Nanobody mutations against a Cetobacterium DUF1934 protein

The target is a DUF1934 domain-containing protein from Cetobacterium, possibly just one domain of it. Its site spans strands and loops, mixing hydrophobic and acidic side chains. All structures and effects described here come from a prediction model, and real binding may differ.

Target sequence: MIKLKIDSIDKFGERTIEEVEAIKIEEHNSIIYRYSNEYGKTMMRISEKLIEIIRTGEIESSQIIIEGETTDFIYKTPYIHATFQLYTKKVEYKEKELTIYYSIYDNNVEINKLKIRVRELSNEIIN

Starting nanobody: EVQLVESGGGLVQAGGSLRLSCVASGITLGDNPNAWYRQPPGNERDWVATILFRRTSYADSVKGRFTVSRDNAKNTLYLQMNSLEPEDTATYYCWDSGGLIWGQGTLVTVSS

A model of the two together, with the target as the first chain:
Amino acid sequence: MIKLKIDSIDKFGERTIEEVEAIKIEEHNSIIYRYSNEYGKTMMRISEKLIEIIRTGEIESSQIIIEGETTDFIYKTPYIHATFQLYTKKVEYKEKELTIYYSIYDNNVEINKLKIRVRELSNEIIN
Amino acid sequence: EVQLVESGGGLVQAGGSLRLSCVASGITLGDNPNAWYRQPPGNERDWVATILFRRTSYADSVKGRFTVSRDNAKNTLYLQMNSLEPEDTATYYCWDSGGLIWGQGTLVTVSS
């Protein structure tokens, strides 16, 4: 288990900071983080050209992130099922920090823009 | 830290209108689905409305009378309630899916 810090800010200036305990799985060309809370599980797969963020549980979502491309953002709740579009302006992965700049669109209208930073915290390793 | 605070409840005559507000701090409402629930006296909490960005969904009992909206600049969720009926009497709760957090509730009483 490792600790991740997820720090995001949107175009309205609202900032969200989360710290989660995650299972890290290293593959030849990708890193996978798996973490959960009381209501669901998140899988984040980071590879050279692709980042997938999949949330399962009572609220389900799927984000596919490819730098310079528009991709689907699928969101499912008990009451709303929707597909939005993500345009990813930039993806940087340096010094174990992932930074993502993307915009969310609904029928060609930009509804939000986010800067997201994901970082492993350098706290001690426990057994 | 993370907090949702509802306001705007009160006593109103049947046929009247109220607007509820839910101000969030410590989290951003616009990134995840937000919802209104209500708990009638002596009953369980019932779903009223959900908003995700520009998409909305309503319980059948309130369709056409209630409108959920969000002001992202103010980080505030609203519920406009029109044509109120005595059966709308309940404590109304704001809920944020991203923080898995409830507000404290605001009481709405609709008299005939």
């Amino acid at each position: 288990m490792i600790k991740l810090k997820i720090d995001s800010i949107d175009k309205f200036g609202e900032r969200t900071i989360e710290e989660v305990e995650a299972i890290k799985i290293e593959e030849h060309n990708s890193i996978i983080y798996r973490y959960s809370n009381e209501y669901g599980k998140t899988m984040m797969r980071i590879s050279e050209k692709l980042i997938e963020i999949i949330r399962t549980g009572e609220i389900e979502s799927s984000q596919i992130i490819i730098e310079g491309e528009t991709t689907d953002f699928i969101y499912k709740t008990p009451y709303i099922h929707a597909t939005f579009q993500l345009y990813t302006k930039k993806v940087e992965y340096k010094e174990k920090e992932l930074t993502i700049y993307y915009s969310i669109y609904d029928n060609n209208v930009e509804i939000n823009k986010l800067k997201i930073r994901v970082r492993e915290l350098s706290n001690e390793i426990i057994n | 830290e993370v907090q949702l605070v509802e306001s705007g409840g009160g006593l109103v005559q049947a046929g009247g209108s109220l607007r509820l507000s839910c101000v969030a701090s410590g989290i951003t409402l616009g990134d995840n689905p937000n919802a209104w629930y209500r708990q009638p006296p002596g009953n369980e909490r019932d779903w009223v409305a959900t908003i995700l960005f520009r998409r909305t969904s309503y319980a059948d009992s309130v369709k056409g009378r209630f409108t959920v909206s969000r002001d992202n600049a103010k980080n505030t969720l609203y519920l406009q309630m029109n044509s109120l009926e005595p059966e709308d009497t309940a404590t109304y709760y704001c809920w944020d899916s991203g923080g898995l957090i409830w507000g404290q509730g605001t009481l709405v009483t609709v008299s005939s």

Numbering is sequential along each chain rather than by an antibody scheme. Mutations are always in the nanobody, and each mutant is compared with the parent sequence, the best design so far.

1. Arg55 to Leu and Ser57 to Thr alter CDR2. Arg55 lies against target Ile80, Ala82 and Phe84 and forms a salt bridge with Asp106, while Ser57 hydrogen-bonds to the target's Tyr79 backbone. The mutant scores far below the parent sequence. It has no reliable pose, perhaps because leucine lacks arginine's reach and charge.

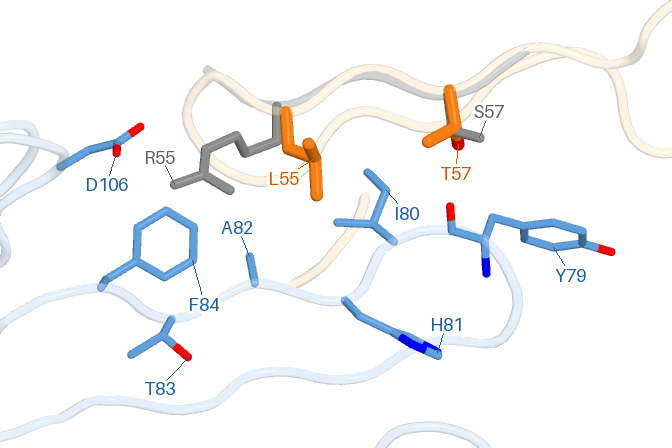
Arg55 to Leu and Ser57 to Thr are overlaid on the parent pose near target Tyr79, Ile80 and Asp106, with old side chains gray, new ones orange and target residues blue. Dashes in these pictures mark polar contacts in a single prediction; the discussion ignores those that don't recur across predictions.

2. Thr50 to Ile joins Arg55 to Ile, changing two CDR2 residues that touch target Ile80. Predicted binding is much worse. The model cannot place the nanobody confidently, which suggests that added hydrophobicity is not enough here.

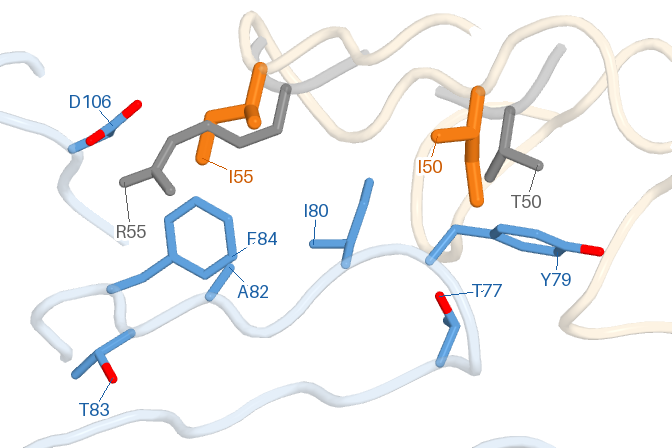
Thr50 to Ile and Arg55 to Ile beside target Ile80, Phe84 and Asp106.

3. Arg55 to Tyr replaces the salt-bridging residue, and Gly99 to His changes a CDR3 residue with no steady contact. This mutant scores above the parent sequence, and both mutations are kept. Tyr55 still covers target Ile80, Ala82 and Phe84 and adds a hydrogen bond to the Thr83 backbone, while His99 hydrogen-bonds to target Glu14. A ring with a polar tip plausibly suits a hydrophobic patch edged by backbone, though either mutation could supply the gain.

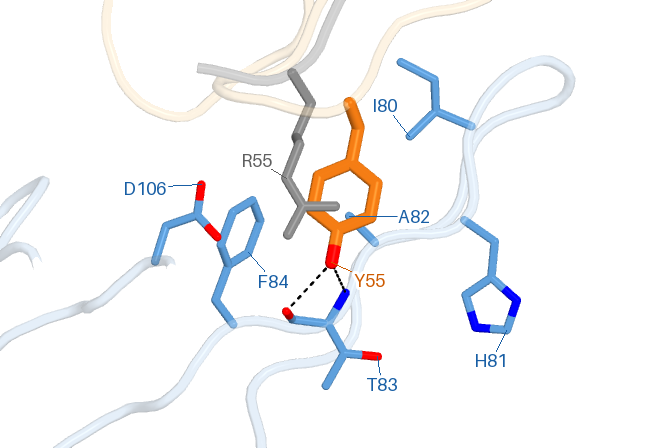
Arg55 to Tyr near target Ile80, Ala82, Thr83 and Phe84.

4. Ile51 to Pro changes a CDR2 residue that only grazes target Ile80, and Leu100 to Arg changes a CDR3 residue resting on target Glu38 and Tyr39. The pair is predicted to bind far worse. No dependable pose emerges; proline may distort the backbone leading into CDR2.

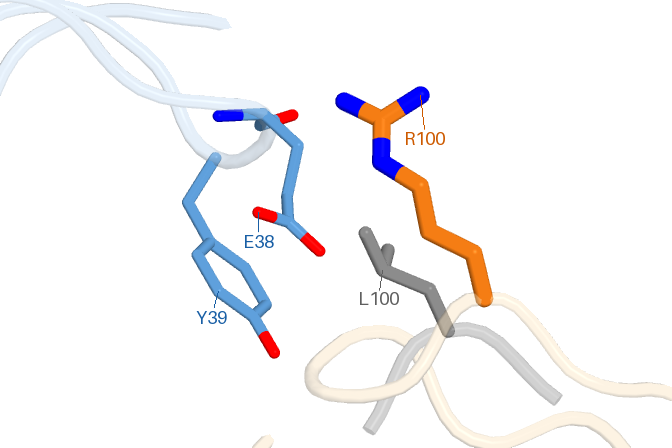
Leu100 to Arg, overlaid on the parent pose by target Glu38 and Tyr39.

5. Thr28 to Arg in CDR1 accompanies Thr50 to Asn and Leu52 to Ile in CDR2. On the target, Thr28 meets Phe12 and Glu14, Thr50 meets Ile80, and Leu52 meets Tyr75 and Phe84. The mutant scores well below the parent sequence. Its placement is uncertain, leaving no contacts to explain the drop.

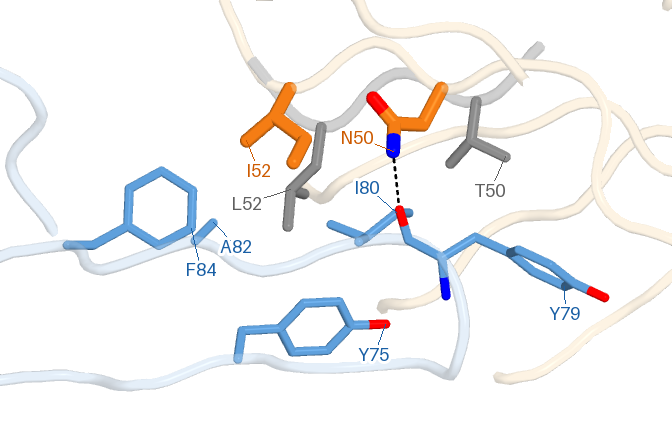
Thr50 to Asn and Leu52 to Ile near target Tyr75, Ile80 and Phe84.

6. Thr28 to Asn, Tyr55 to Leu and Leu100 to Ile change residues touching target Phe12, the Ile80 patch and Tyr39, respectively. Predicted binding falls sharply. The pose is unresolved, but leucine cannot make tyrosine's hydrogen bond, which may contribute.

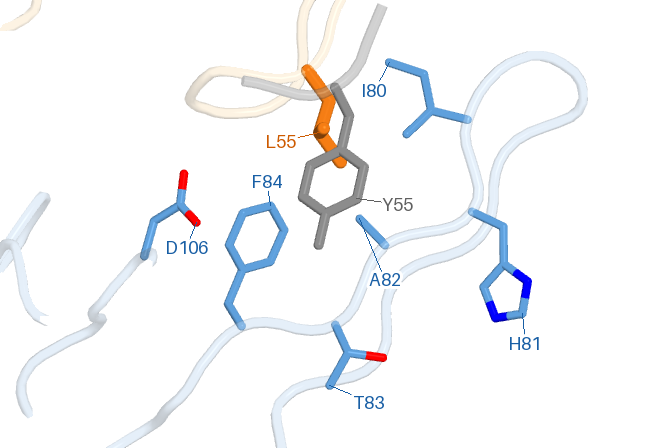
Tyr55 to Leu near target Ile80, Thr83 and Phe84.

7. Arg54 to Ser in CDR2 comes with Gly98 to Arg in CDR3. Arg54 forms a salt bridge with target Asp106, and the Gly98 backbone hydrogen-bonds to target Tyr39. The mutant is predicted to bind better and becomes the parent sequence. Ser54 hydrogen-bonds to target Asp106 and Asn107, while Arg98 keeps the Tyr39 bond and forms salt bridges with target Asp10 and Glu14. Positive charge may be more useful beside this acidic pair, although neither mutation is tested alone.

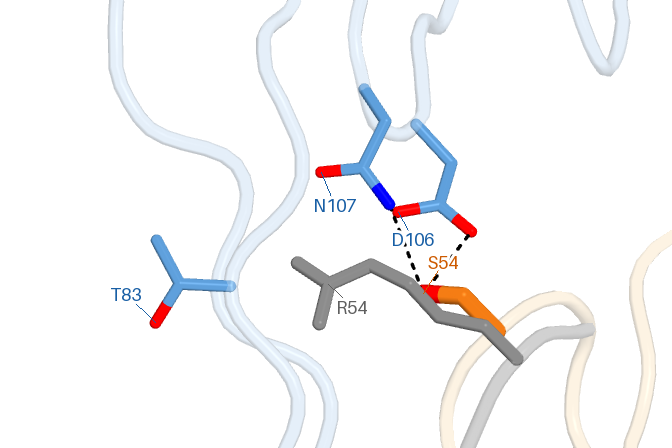
Arg54 to Ser beside target Asp106 and Asn107.

8. Pro33 to Tyr in CDR1 joins Phe53 to Met and Ser57 to Ala. On the target, Pro33 touches Tyr75, Phe53 touches Phe84 and Ile111, and Ser57 touches Tyr79 and Ile80. Together they score above the parent sequence, and all are carried forward. Tyr33 spreads across target Ile59, Tyr75 and Thr77, hydrogen-bonding to the last. Met53 retains Ile111, and Ala57 keeps its packing without serine's hydrogen bond. The ring's wider coverage may outweigh the lost contacts, but the credit cannot be divided.

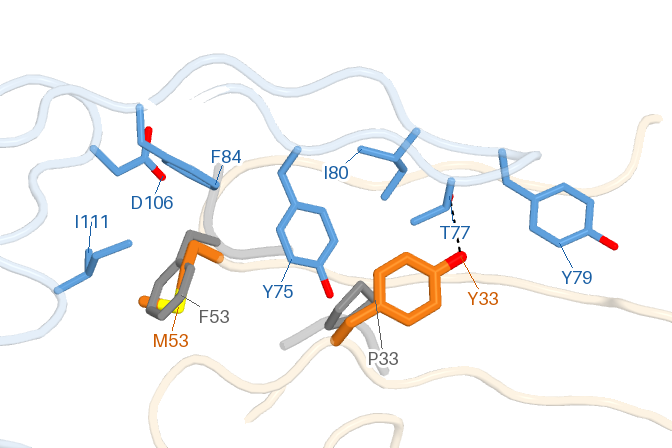
Pro33 to Tyr and Phe53 to Met near target Tyr75, Thr77, Phe84 and Ile111.

9. Tyr55 to Arg and Ala57 to Ser restore the starting residues at two positions flanking target Ile80. The mutant scores far below the parent sequence. No convincing pose is found, suggesting that residues workable in the starting design may not suit the altered loops.

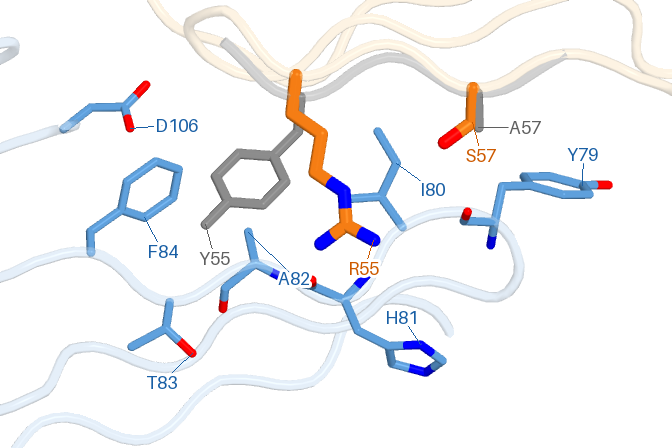
Tyr55 to Arg and Ala57 to Ser, overlaid on the parent pose by target Tyr79, Ile80 and Phe84.

10. Met53 to Gln changes the contact with target Ile111, while Ser97 to Asn changes a CDR3 residue brushing target Tyr39, Ile59 and Tyr75. Much worse binding is predicted. The model settles on no clear pose; polar glutamine may suit Ile111 less well than methionine or phenylalanine does.

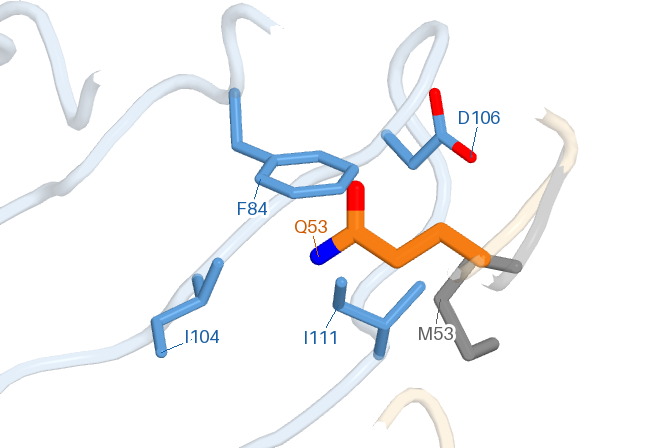
Met53 to Gln, overlaid on the parent pose near target Phe84, Ile104 and Ile111.

11. Ser54 to Gly changes a hydrogen-bond partner of target Asp106, and Ala57 to Val enlarges the residue against target Tyr79 and Ile80. The result scores well below the parent sequence. With no trustworthy pose, a looser loop at 54 and crowding at 57 are only possibilities.

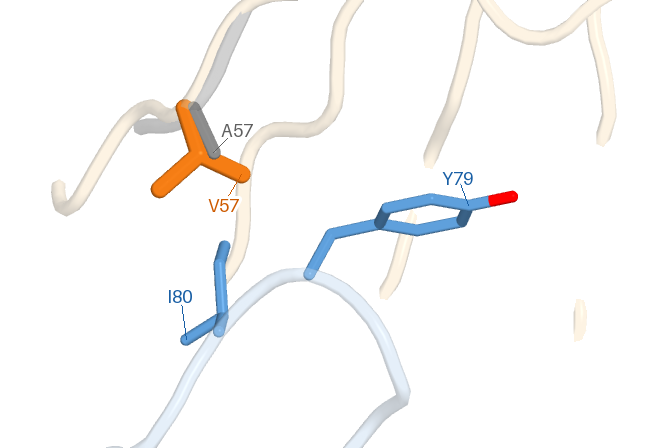
Ala57 to Val, overlaid on the parent pose by target Tyr79 and Ile80.

12. Leu52 to Arg, Tyr55 to Gln and Thr56 to Arg all fall in CDR2. Leu52 and Tyr55 share target Phe84, while Thr56 skims target Ile80. This mutant is predicted to bind far worse. Its pose is undetermined, and charged or polar groups probably fit poorly where the leucine and ring sat.

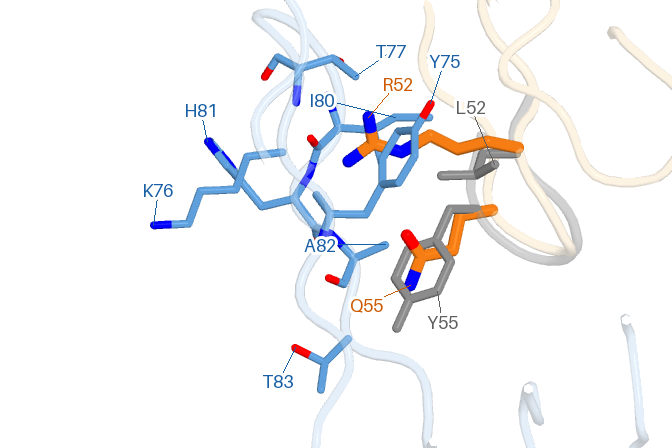
Leu52 to Arg and Tyr55 to Gln, overlaid on the parent pose near target Tyr75, Ile80 and Ala82.

13. Ile51 to Ala, Tyr55 to Val and Leu100 to Val shorten three side chains. Ile51 has no steady contact, Tyr55 covers the target's Ile80 patch, and Leu100 meets target Glu38 and Tyr39. The mutant scores far below the parent sequence. Val55 keeps Ile80 and Phe84 but loses Ala82 and the Thr83 bond, and Val100 keeps only Tyr39. Reduced reach is a likely cost, despite small contact gains at nanobody Thr28 and Met53.

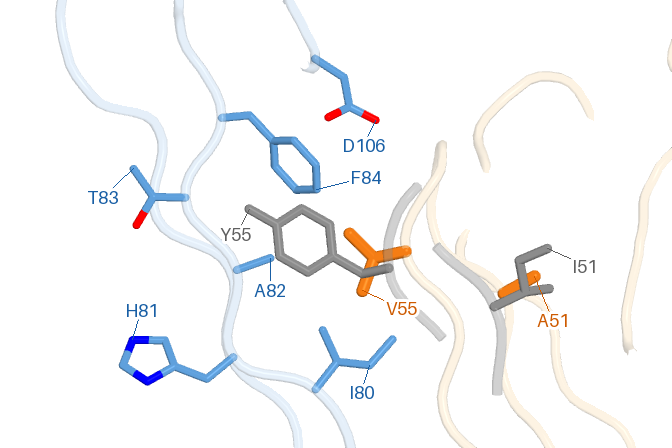
Tyr55 to Val and Ile51 to Ala near target Ile80, Ala82 and Phe84.

14. Tyr55 to Thr and Leu100 to Ser put small polar residues at those same two contact positions. Predicted binding is much worse. Thr55 reaches only target Ile80, and Ser100 scarcely meets target Glu38 and Tyr39, so both side chains appear too short.

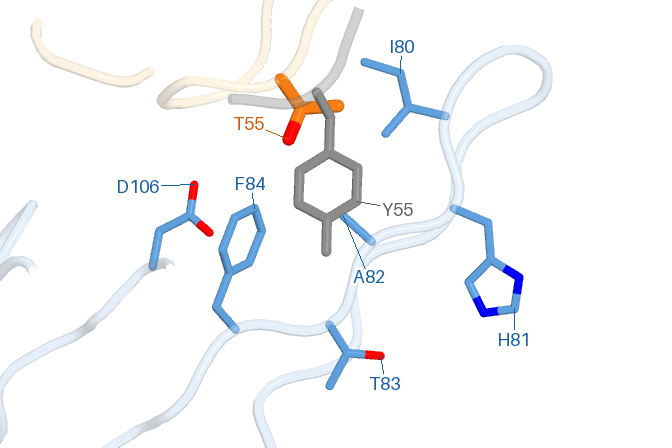
Tyr55 to Thr near target Ile80, Ala82 and Phe84.

15. Thr50 to Leu and Leu100 to Phe enlarge the residues against target Ile80 and Tyr39, respectively. The pair scores far below the parent sequence. No firm pose results, so shape may matter more than bulk at one or both positions.

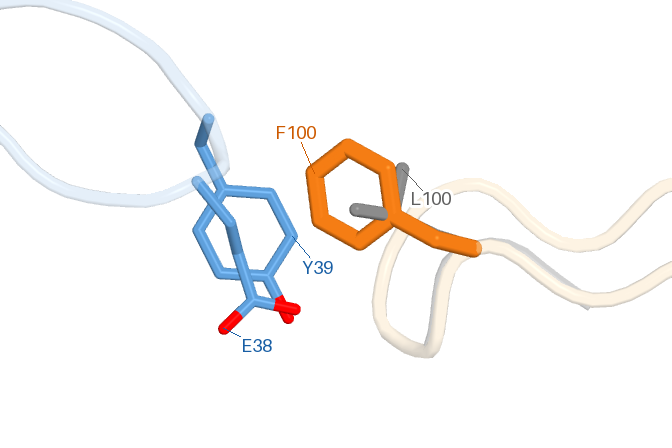
Leu100 to Phe, overlaid on the parent pose by target Glu38 and Tyr39.

16. Thr50 to Pro, Leu52 to Phe and Ser54 to Arg change residues touching target Ile80, Tyr75 and Asp106, respectively. The mutant is predicted to bind far worse. It cannot be placed reliably. Earlier parents tolerate Arg54, so proline or the larger ring is the likelier cause.

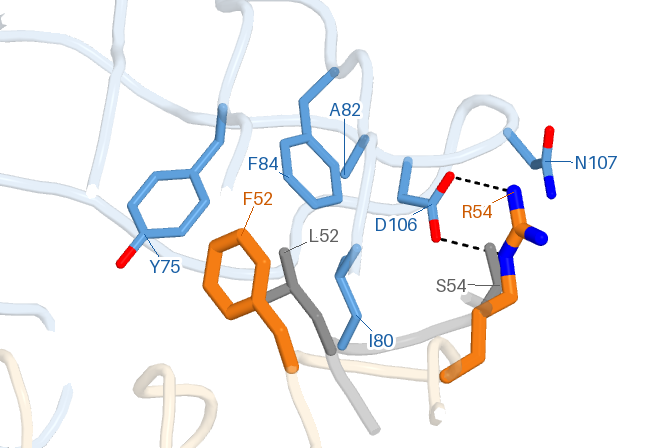
Leu52 to Phe and Ser54 to Arg near target Tyr75, Phe84 and Asp106.

The best design is mutant 8, which carries Tyr33, Met53, Ser54, Tyr55, Ala57, Arg98 and His99. It scores far above the starting nanobody, with a moderately confident predicted interface.

Final sequence: EVQLVESGGGLVQAGGSLRLSCVASGITLGDNYNAWYRQPPGNERDWVATILMSYTAYADSVKGRFTVSRDNAKNTLYLQMNSLEPEDTATYYCWDSRHLIWGQGTLVTVSS

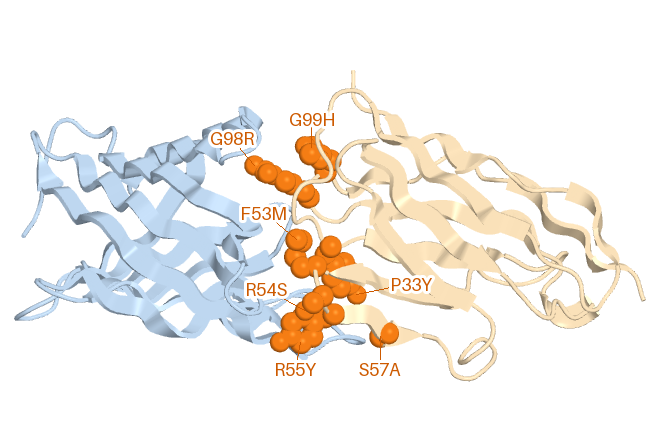
The final complex shows the target in pale blue and the nanobody in pale orange, with side chains that differ from the start as orange spheres.

The predictions favor a CDR2 that covers the target's hydrophobic surface: Tyr55 across Ile80, Ala82 and Phe84 with a bond to the Thr83 backbone, Leu52 against Tyr75 and Phe84, and a nonpolar residue at 53 against Ile111. Compact Thr50 and Ala57 flank target Ile80, and Ser54 hydrogen-bonds to target Asp106. Beyond CDR2, they favor Tyr33 reaching target Thr77, Arg98 and His99 facing the target's acidic Asp10 and Glu14 region, and Leu100 against target Tyr39.

They disfavor aliphatic or shorter polar residues at 55, replacements of Thr50, Leu52 or Leu100, and proline at 50 or 51. Every mutant combines mutations, so these preferences are inferred from combinations rather than established one position at a time.